# Side-chain swaps in a minibinder against truncated hemoglobin GlbN

The target is the bacterial group 1 truncated hemoglobin GlbN.

Target sequence: MFVTGSPRSATAGSPPSTQAGSQKTLYERLGGYDAISAVVSDFGNRLFADPKLASSFGGLPPDRQARFKQLNVLMVCAATGGPCTYIGRAMPATHQGMKITDIQFDQVAAHLVTTLDKFKVPQPEKGELLAIIGGLRGDIVGK

Starting binder: SPEEILESNIERLRELSRELERDERRLRRMSRSKGASREERRRLERKIRRQIRRIVKVLLYSIFIIAKILN

Folding the sequences together gives this model.
Amino acid sequence: MFVTGSPRSATAGSPPSTQAGSQKTLYERLGGYDAISAVVSDFGNRLFADPKLASSFGGLPPDRQARFKQLNVLMVCAATGGPCTYIGRAMPATHQGMKITDIQFDQVAAHLVTTLDKFKVPQPEKGELLAIIGGLRGDIVGK
Amino acid sequence: SPEEILESNIERLRELSRELERDERRLRRMSRSKGASREERRRLERKIRRQIRRIVKVLLYSIFIIAKILN
């Protein structure tokens, strides 16, 4: 997967790699916090503006929209090996009871595609990510 | 609180990311060695795909969880 394995890390807006490809984190290859924040901000704004997602995302006032973006940057930072730290008490997250619909799932996936296109993510990496997301539908919808 | 759910998800993602990076480094070493069995390589590739799937699932769910918590 491009996200986890590229030895060449020259992406738009990223600094040149300072390591052999086997040693750099994906976080570093993506260009760090600021690059991730730009992607999350664009994606978040698409979610907030979509009337088909209003039940999940349309009720957030501006300060909560900013917090949404911040928390998603922290999640991506953690998921990519970055140095993000959260100060608070641990508690298990639950995935039950969210009642995510097929329409919500599809719109979120579509906005992710549009954001990845804006940031010029290469087609093979985009296709691989979308196949993974599509395979997760049964695990997420209705739960 | 959203802080508690986020902390749990962040810690889970850190652990999954560390496991994934270790296994990816191992796979790269196996590919360079030429001596690694094809079955060992395929088994590790399957494990890595499962790890990526888990990470993507947490991230996708977190999109909705965070929105629900903040509403």
């Amino acid at each position: 997967m491009f996200v986890t394995g590229s030895p060449r890390s020259a992406t738009a807006g990223s600094p040149p790699s300072t390591q052999a490809g086997s040693q750099k984190t994906l976080y570093e290859r993506l260009g760090g916090y600021d690059a991730i924040s730009a992607v999350v901000s664009d994606f978040g704004n698409r979610l907030f503006a979509d009337p088909k997602l209003a039940s999940s995302f349309g009720g957030l006032p501006p300060d909560r929209q900013a917090r949404f973006k911040q928390l998603n940057v922290l999640m991506v930072c953690a998921a990519t090996g970055g140095p993000c730290t959260y100060i608070g008490r641990a508690m298990p997250a639950t995935h039950q009871g969210m009642k995510i619909t097929d329409i919500q799932f599809d719109q979120v996936a579509a906005h992710l595609v549009t954001t990845l296109d804006k940031f010029k993510v290469p087609q093979p990496e985009k296709g691989e990510l979308l196949a993974i997301i599509g395979g997760l539908r049964g695990d997420i919808v209705g739960k | 609180s959203p802080e508690e759910i986020l902390e749990s998800n962040i810690e889970r993602l850190r652990e999954l990311s560390r496991e994934l990076e270790r296994d990816e480094r191992r796979l790269r070493r196996m590919s360079r060695s030429k001596g690694a069995s094809r079955e060992e390589r395929r088994r590790l590739e399957r494990k890595i795909r499962r790890q990526i799937r888990r990470i993507v699932k947490v991230l996708l769910y977190s999109i909705f969880i965070i929105a629900k918590i903040l509403n």

All structures and binding outcomes here are computer predictions, not measurements.

Trial 1. S17G is predicted to strengthen binding and gives us our working design. Ser17, in the binder's first helix, hydrogen-bonds to the backbone of target Ala79 and Gly81, whereas glycine only grazes Ala79. Lost bonds hardly explain a gain, but removing the side chain may let the helix settle more comfortably.

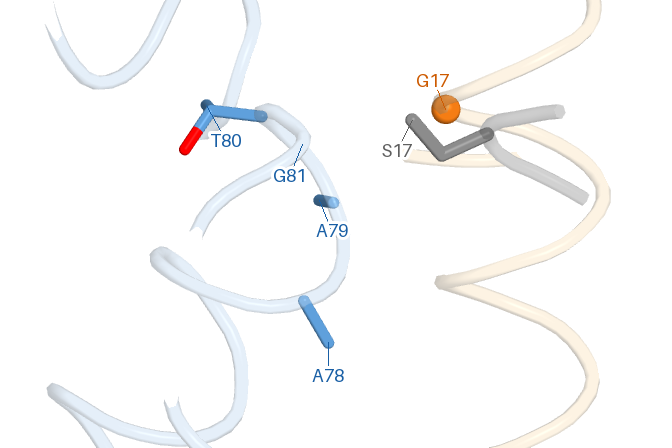
S17G near target Ala79 and Gly81, with the old side chain gray, the new residue orange and target residues blue. Only one of the repeated predictions is pictured each time, with dashes for its possible hydrogen bonds; only those that persist from model to model count as bonds in the text.

Trial 2. With R28E, predicted binding is unchanged, so we keep arginine. Binder Arg28 lies near the like charge of target Arg29, but glutamate forms no salt bridge there and merely brushes target Ser17. The repulsion apparently costs little.

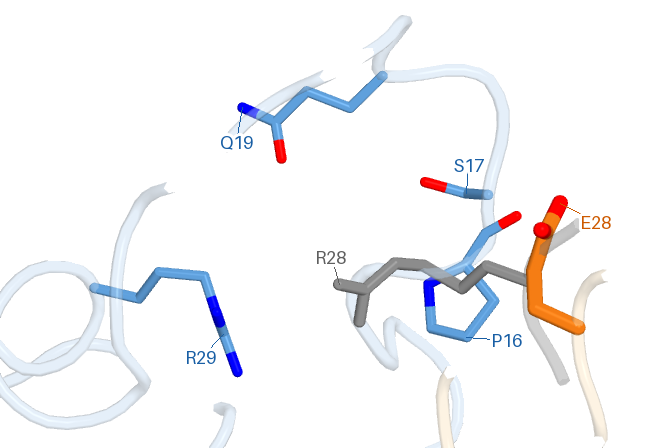
R28E with target Ser17 and Arg29.

Trial 3. R28K + L70F scores below the working design and is dropped. Lys28 finds no lasting partner. Near the end of the second helix, Phe70 keeps leucine's contacts with target Arg64, Arg67 and Phe68 and adds target Leu71. The ring may fit awkwardly, though neither swap is tested alone.

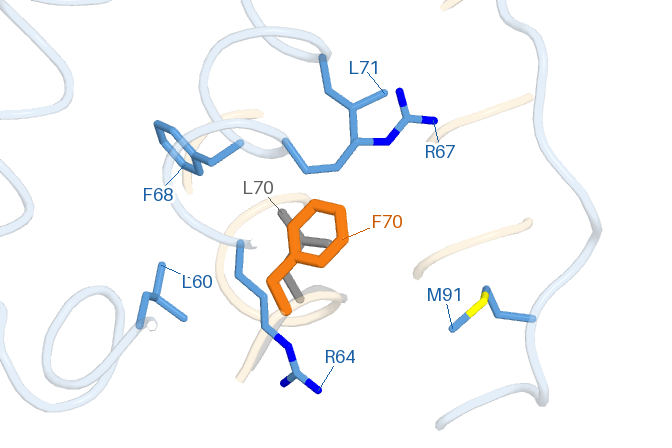
L70F with target Arg64, Arg67, Phe68 and Leu71.

Trial 4. E7M + N71L comes out level in the prediction and is not kept. Glu7 has no persistent contact in the working design, while methionine reaches target Tyr86. At the binder's tip, leucine retains asparagine's contact with target Leu60 and adds Ser56 and Gly59, without evident benefit.

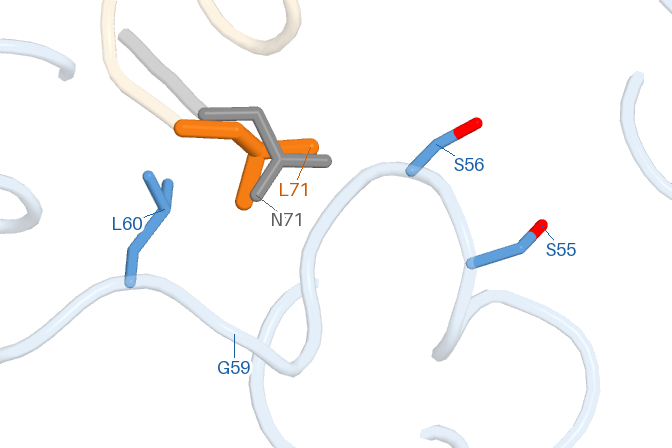
N71L with target Ser56, Gly59 and Leu60.

Trial 5. E24Q is predicted to be tolerated, without a gain, so glutamate stays. Both side chains only skim target Arg29, and glutamine also brushes target Phe2. A charge this peripheral seems dispensable.

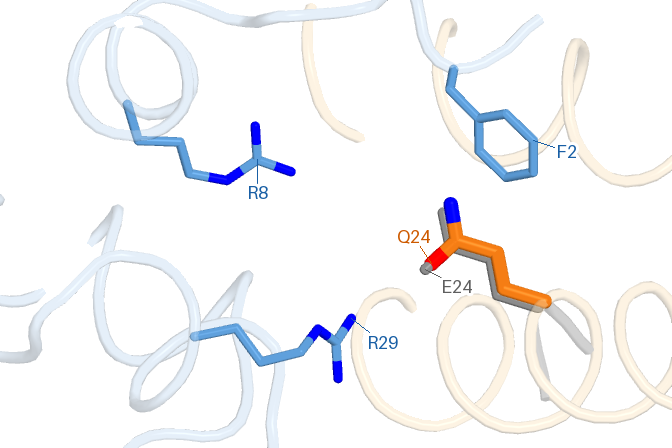
E24Q with target Phe2 and Arg29.

Trial 6. R28K + L60K is predicted to be severely damaging, and we discard it. No reliable bound arrangement emerges. Binder Leu60 normally nestles against target Ile133 and Ile140, where a charge would be costly to bury. That makes Lys60 the likelier culprit, especially as R28K was part of a milder loss earlier.

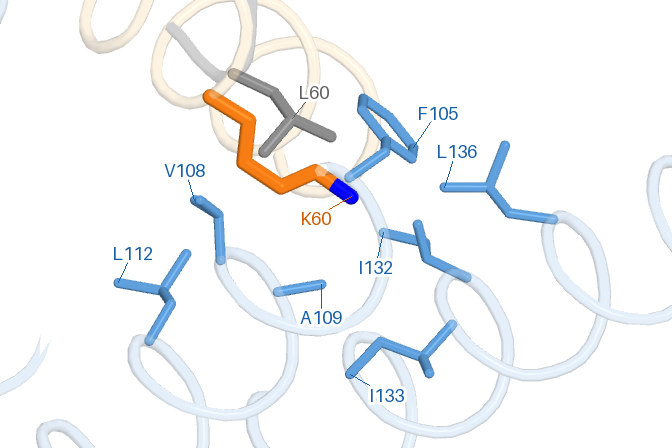
L60K with target Phe105, Ile133 and Leu136.

Trial 7. E3K + I55P falls far behind in the prediction and is dropped, again with no dependable pose. Binder Glu3 rests against target Ala90 and Met91, and Ile55 hardly reaches target Ala79. Proline probably disrupts the second helix, although the charge reversal could also contribute.

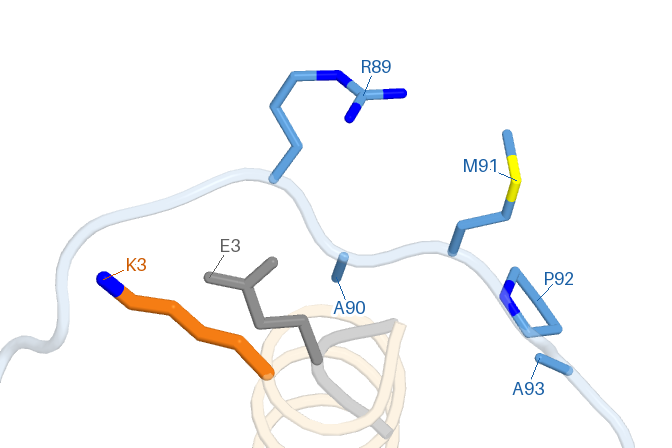
E3K with target Ala90 and Met91.

Trial 8. L6V sharply reduces predicted binding, so leucine stays. Binder Leu6 lies against target Met75, while the shorter valine touches Tyr86 instead, and binder Leu59 loses target Val76. Valine's shorter reach and poorer helix preference may unsettle this nonpolar cluster.

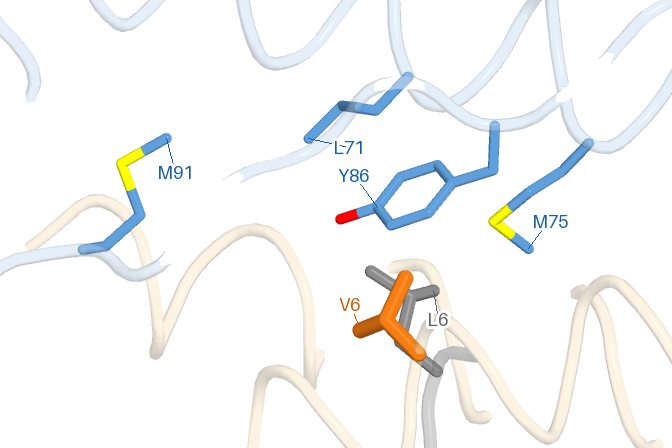
L6V with target Met75 and Tyr86.

Trial 9. Predicted binding is improved by E7A + E21H, and both swaps enter the working design. Alanine tucks against target Tyr86 and Ala90, where glutamate had no stable contact. His21 still touches target Thr25 but loses glutamate's hydrogen bond to the Leu26 backbone. Shedding negative charge may help, but we cannot credit either swap separately.

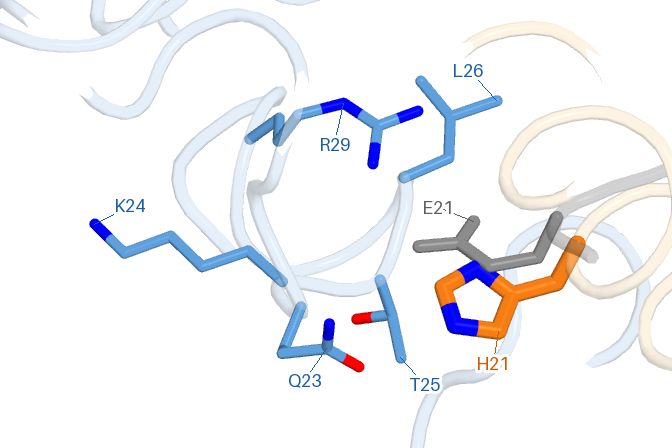
E21H with target Thr25 and Leu26.

Trial 10. N9D + I66W is predicted to weaken binding and is set aside. Asn9 only grazes target Met75, whereas aspartate hydrogen-bonds to target His95. Trp66 keeps isoleucine's contacts with target Phe68 and Leu71 but loses Asn72. Either the bulky ring or the new charge could outweigh the added bond.

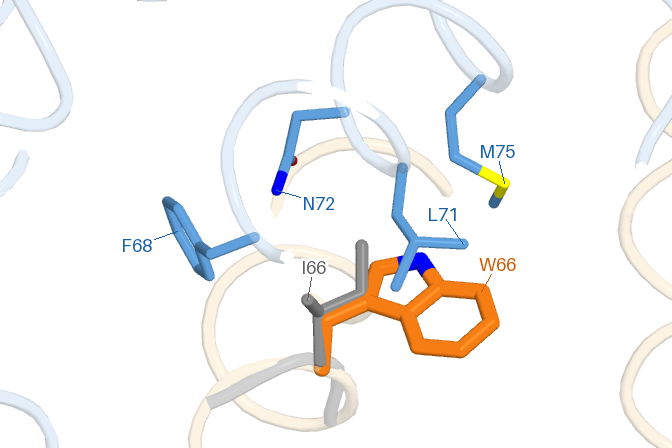
I66W with target Phe68, Leu71 and Asn72.

Trial 11. A7I scores about the same as the working design, which keeps alanine. Isoleucine gives up the contacts with target Tyr86 and Ala90, suggesting that they are not essential.

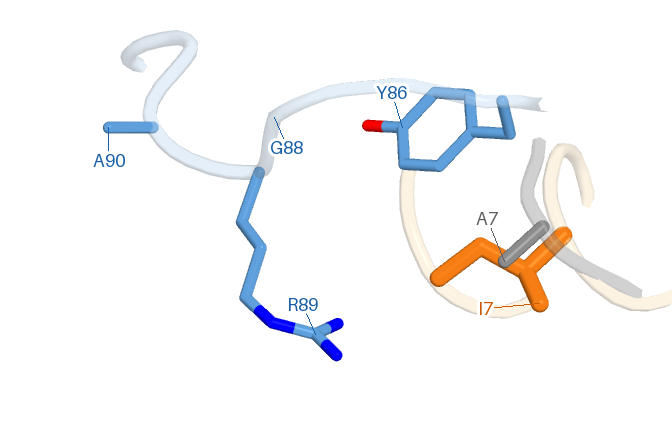
A7I with target Tyr86 and Ala90.

Trial 12. Y61F leaves predicted binding unchanged and is not adopted. Phenylalanine preserves tyrosine's contact with target Ile100 and adds Ile140 and Lys143. The hydroxyl therefore seems optional.

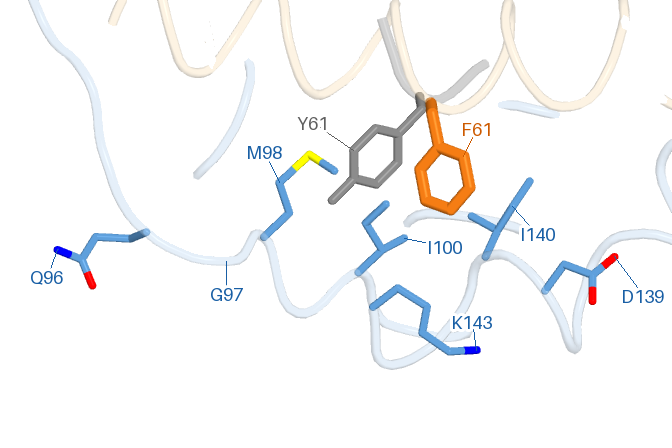
Y61F with target Ile100, Ile140 and Lys143.

Trial 13. L59V + L60N scores far below the working design and is discarded. Val59 holds on to target Met75 but loses Val76. Asn60 exchanges target Ile133 and Ile140 for Phe105, and binder Arg53 loses its hold on target Gly135 and Leu136. A polar group in this greasy pocket is a plausible cause, as in trial 6, though shortening position 59 may also hurt.

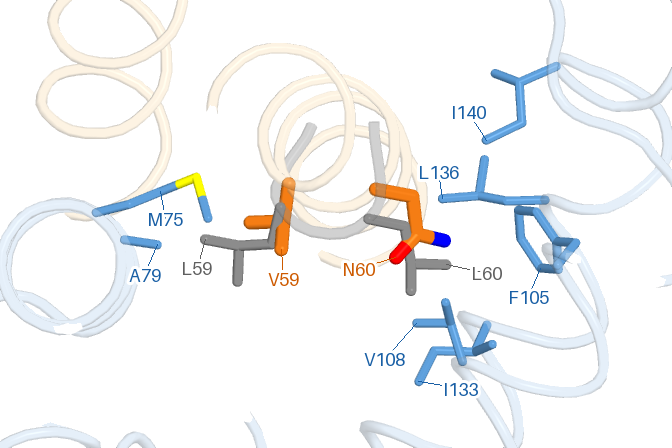
L59V + L60N with target Met75, Phe105, Ile133 and Ile140.

Trial 14. Predicted binding is reduced with L6H + K68E, so neither is kept. Histidine retains leucine's contacts with target Leu71 and Met75 and adds Tyr86, but brings polarity to a largely nonpolar patch. Binder Lys68 lies along target Met98, which the shorter glutamate scarcely reaches. Either change could be responsible.

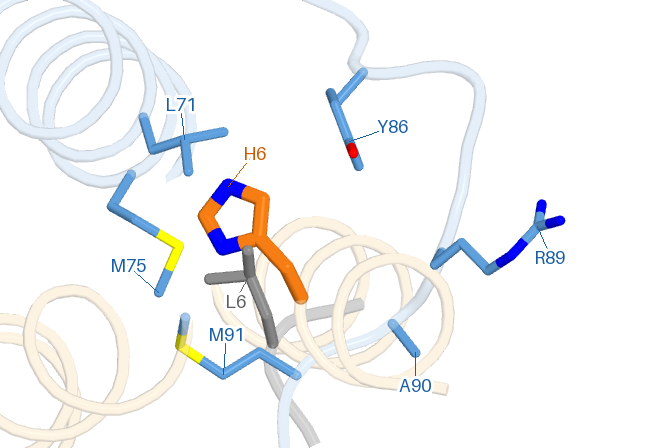
L6H with target Leu71, Met75 and Tyr86.

Trial 15. I63W + F64T is predicted to weaken binding greatly and is dropped. Trp63 leaves target Phe43 and Phe57 for Leu47 and Asn72, keeping Phe68. Phe64 spans target Phe57, Ile100, Gln104 and Val108, while threonine reaches only Ile100. The binder shifts, and new salt bridges do not compensate, suggesting that this core depends on matching shapes.

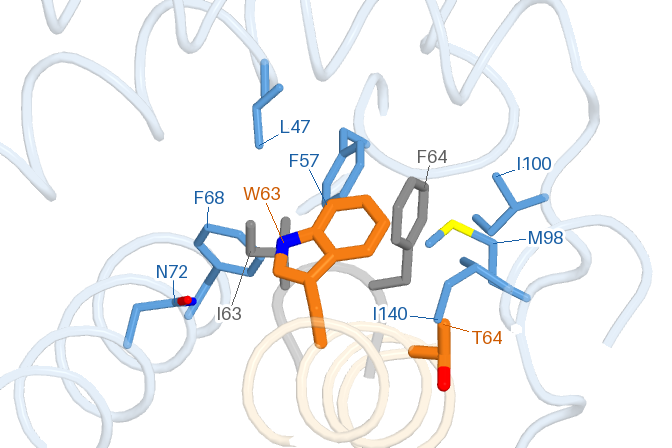
I63W + F64T with target Leu47, Phe57, Phe68 and Ile100.

Trial 16. I65L + N71H is predicted to be neutral, and the working design stands. Leu65 touches target Met98 just as isoleucine does. His71 keeps target Leu60, adds Ser56 and hydrogen-bonds to the Gly58 backbone. Again, extra contacts at the tip bring no clear gain.

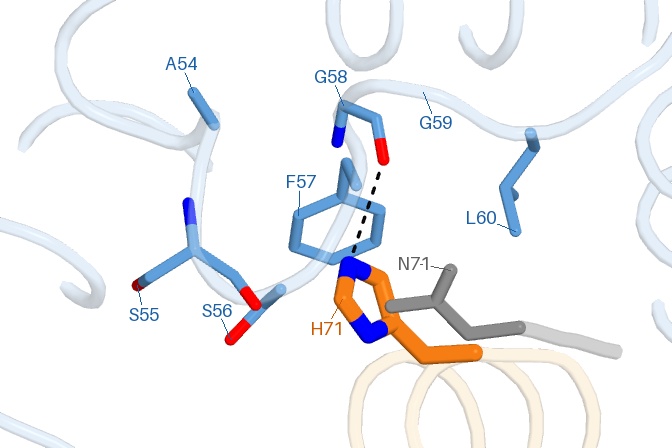
N71H with target Ser56, Gly58 and Leu60.

Trial 17. A7I + I52F comes out neither ahead nor behind in the prediction and is not retained. Ile7 again lacks a steady partner. Binder Ile52 only brushes target Ile132, while phenylalanine settles against Leu129 and Ile132. Since A7I alone is neutral, the larger ring appears to fit without adding much.

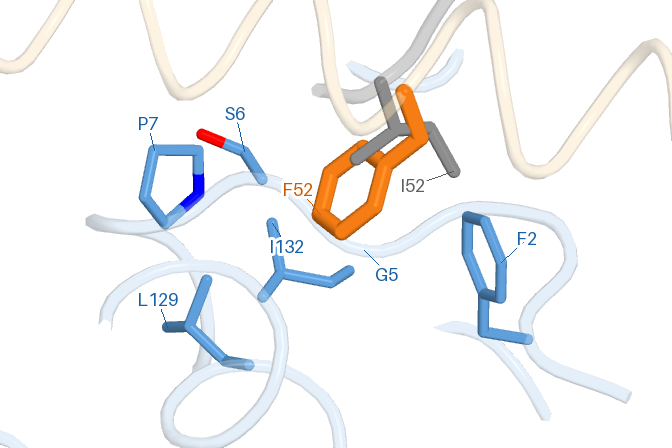
I52F with target Leu129 and Ile132.

Trial 18. F64L + L70I is predicted to be very damaging, and we leave it behind. Leu64 keeps target Ile100 but loses Phe57, Gln104 and Val108. Ile70 preserves the backbone hydrogen bond to target Arg64 while trading Arg67 for Leu60. The echo of trial 15 points to the missing ring at 64, though that swap is never isolated.

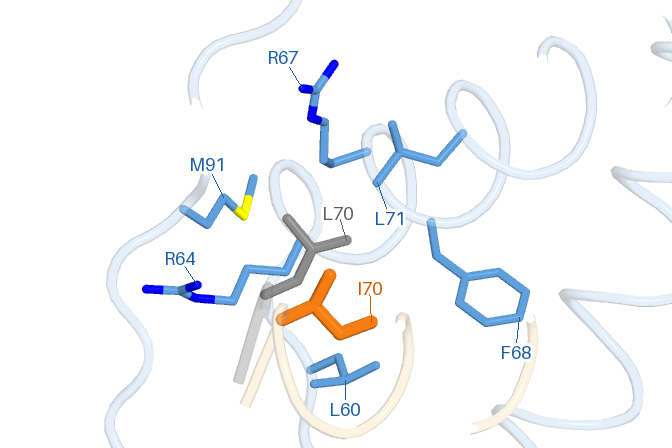
L70I with target Leu60, Arg64, Arg67 and Phe68.

Trial 19. L59M + N71Q comes out ahead in the prediction, and both are kept. Methionine contacts target Met75 and Val76, as leucine does, and its flexibility may improve the fit. Gln71 exchanges the contact with target Leu60 for hydrogen bonds to the Ser56 backbone and, through its own backbone, to Arg64. These may anchor the tip, but the gain belongs to the pair.

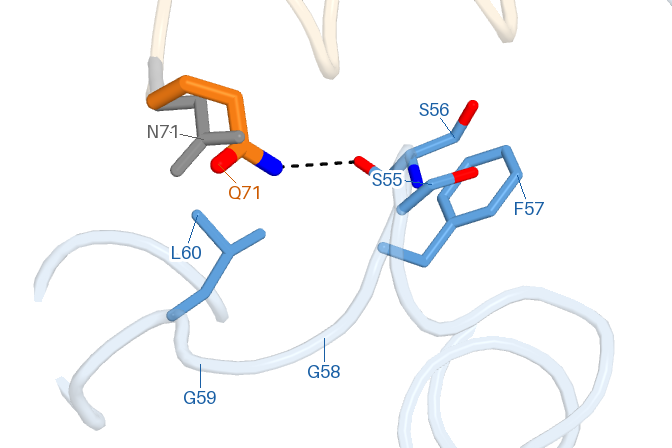
N71Q with target Ser56, Gly58 and Leu60.

The best design carries E7A + S17G + E21H + L59M + N71Q. Its interface is modelled with confidence, and its predicted binding is far better than at the start.

Final binder: SPEEILASNIERLRELGRELHRDERRLRRMSRSKGASREERRRLERKIRRQIRRIVKVMLYSIFIIAKILQ

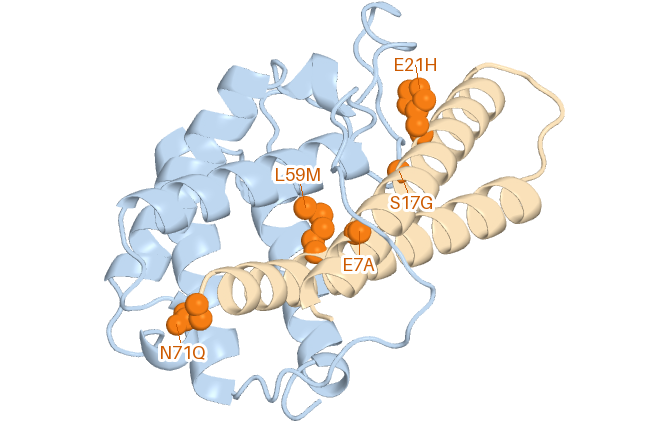
The final complex, with the target pale blue, the binder pale orange and the changed side chains as orange spheres.

So what does GlbN want? The predictions favor a nonpolar face on the binder's second helix: leucine at 60 against target Ile133 and Ile140, isoleucine at 63 against Phe43, Phe57 and Phe68, and phenylalanine at 64 between Phe57 and Val108. They also favor keeping binder Ile66 and Leu70 beside target Phe68, with methionine at 59 over Met75 and Val76 and glutamine at the tip. Most of this evidence comes from paired swaps. Binder Arg53 supplies a salt bridge to target Asp139, though its worth is untested.

On the first helix, the predictions favor leucine at 6, glycine at 17, and alanine at 7 together with histidine at 21. Binder positions 24, 28, 52, 61 and 65 appear to tolerate some change. What the predictions argue against is polarity at 60, a smaller side chain at 64, valine at 6, tryptophan at 63 or 66, and proline within the second helix.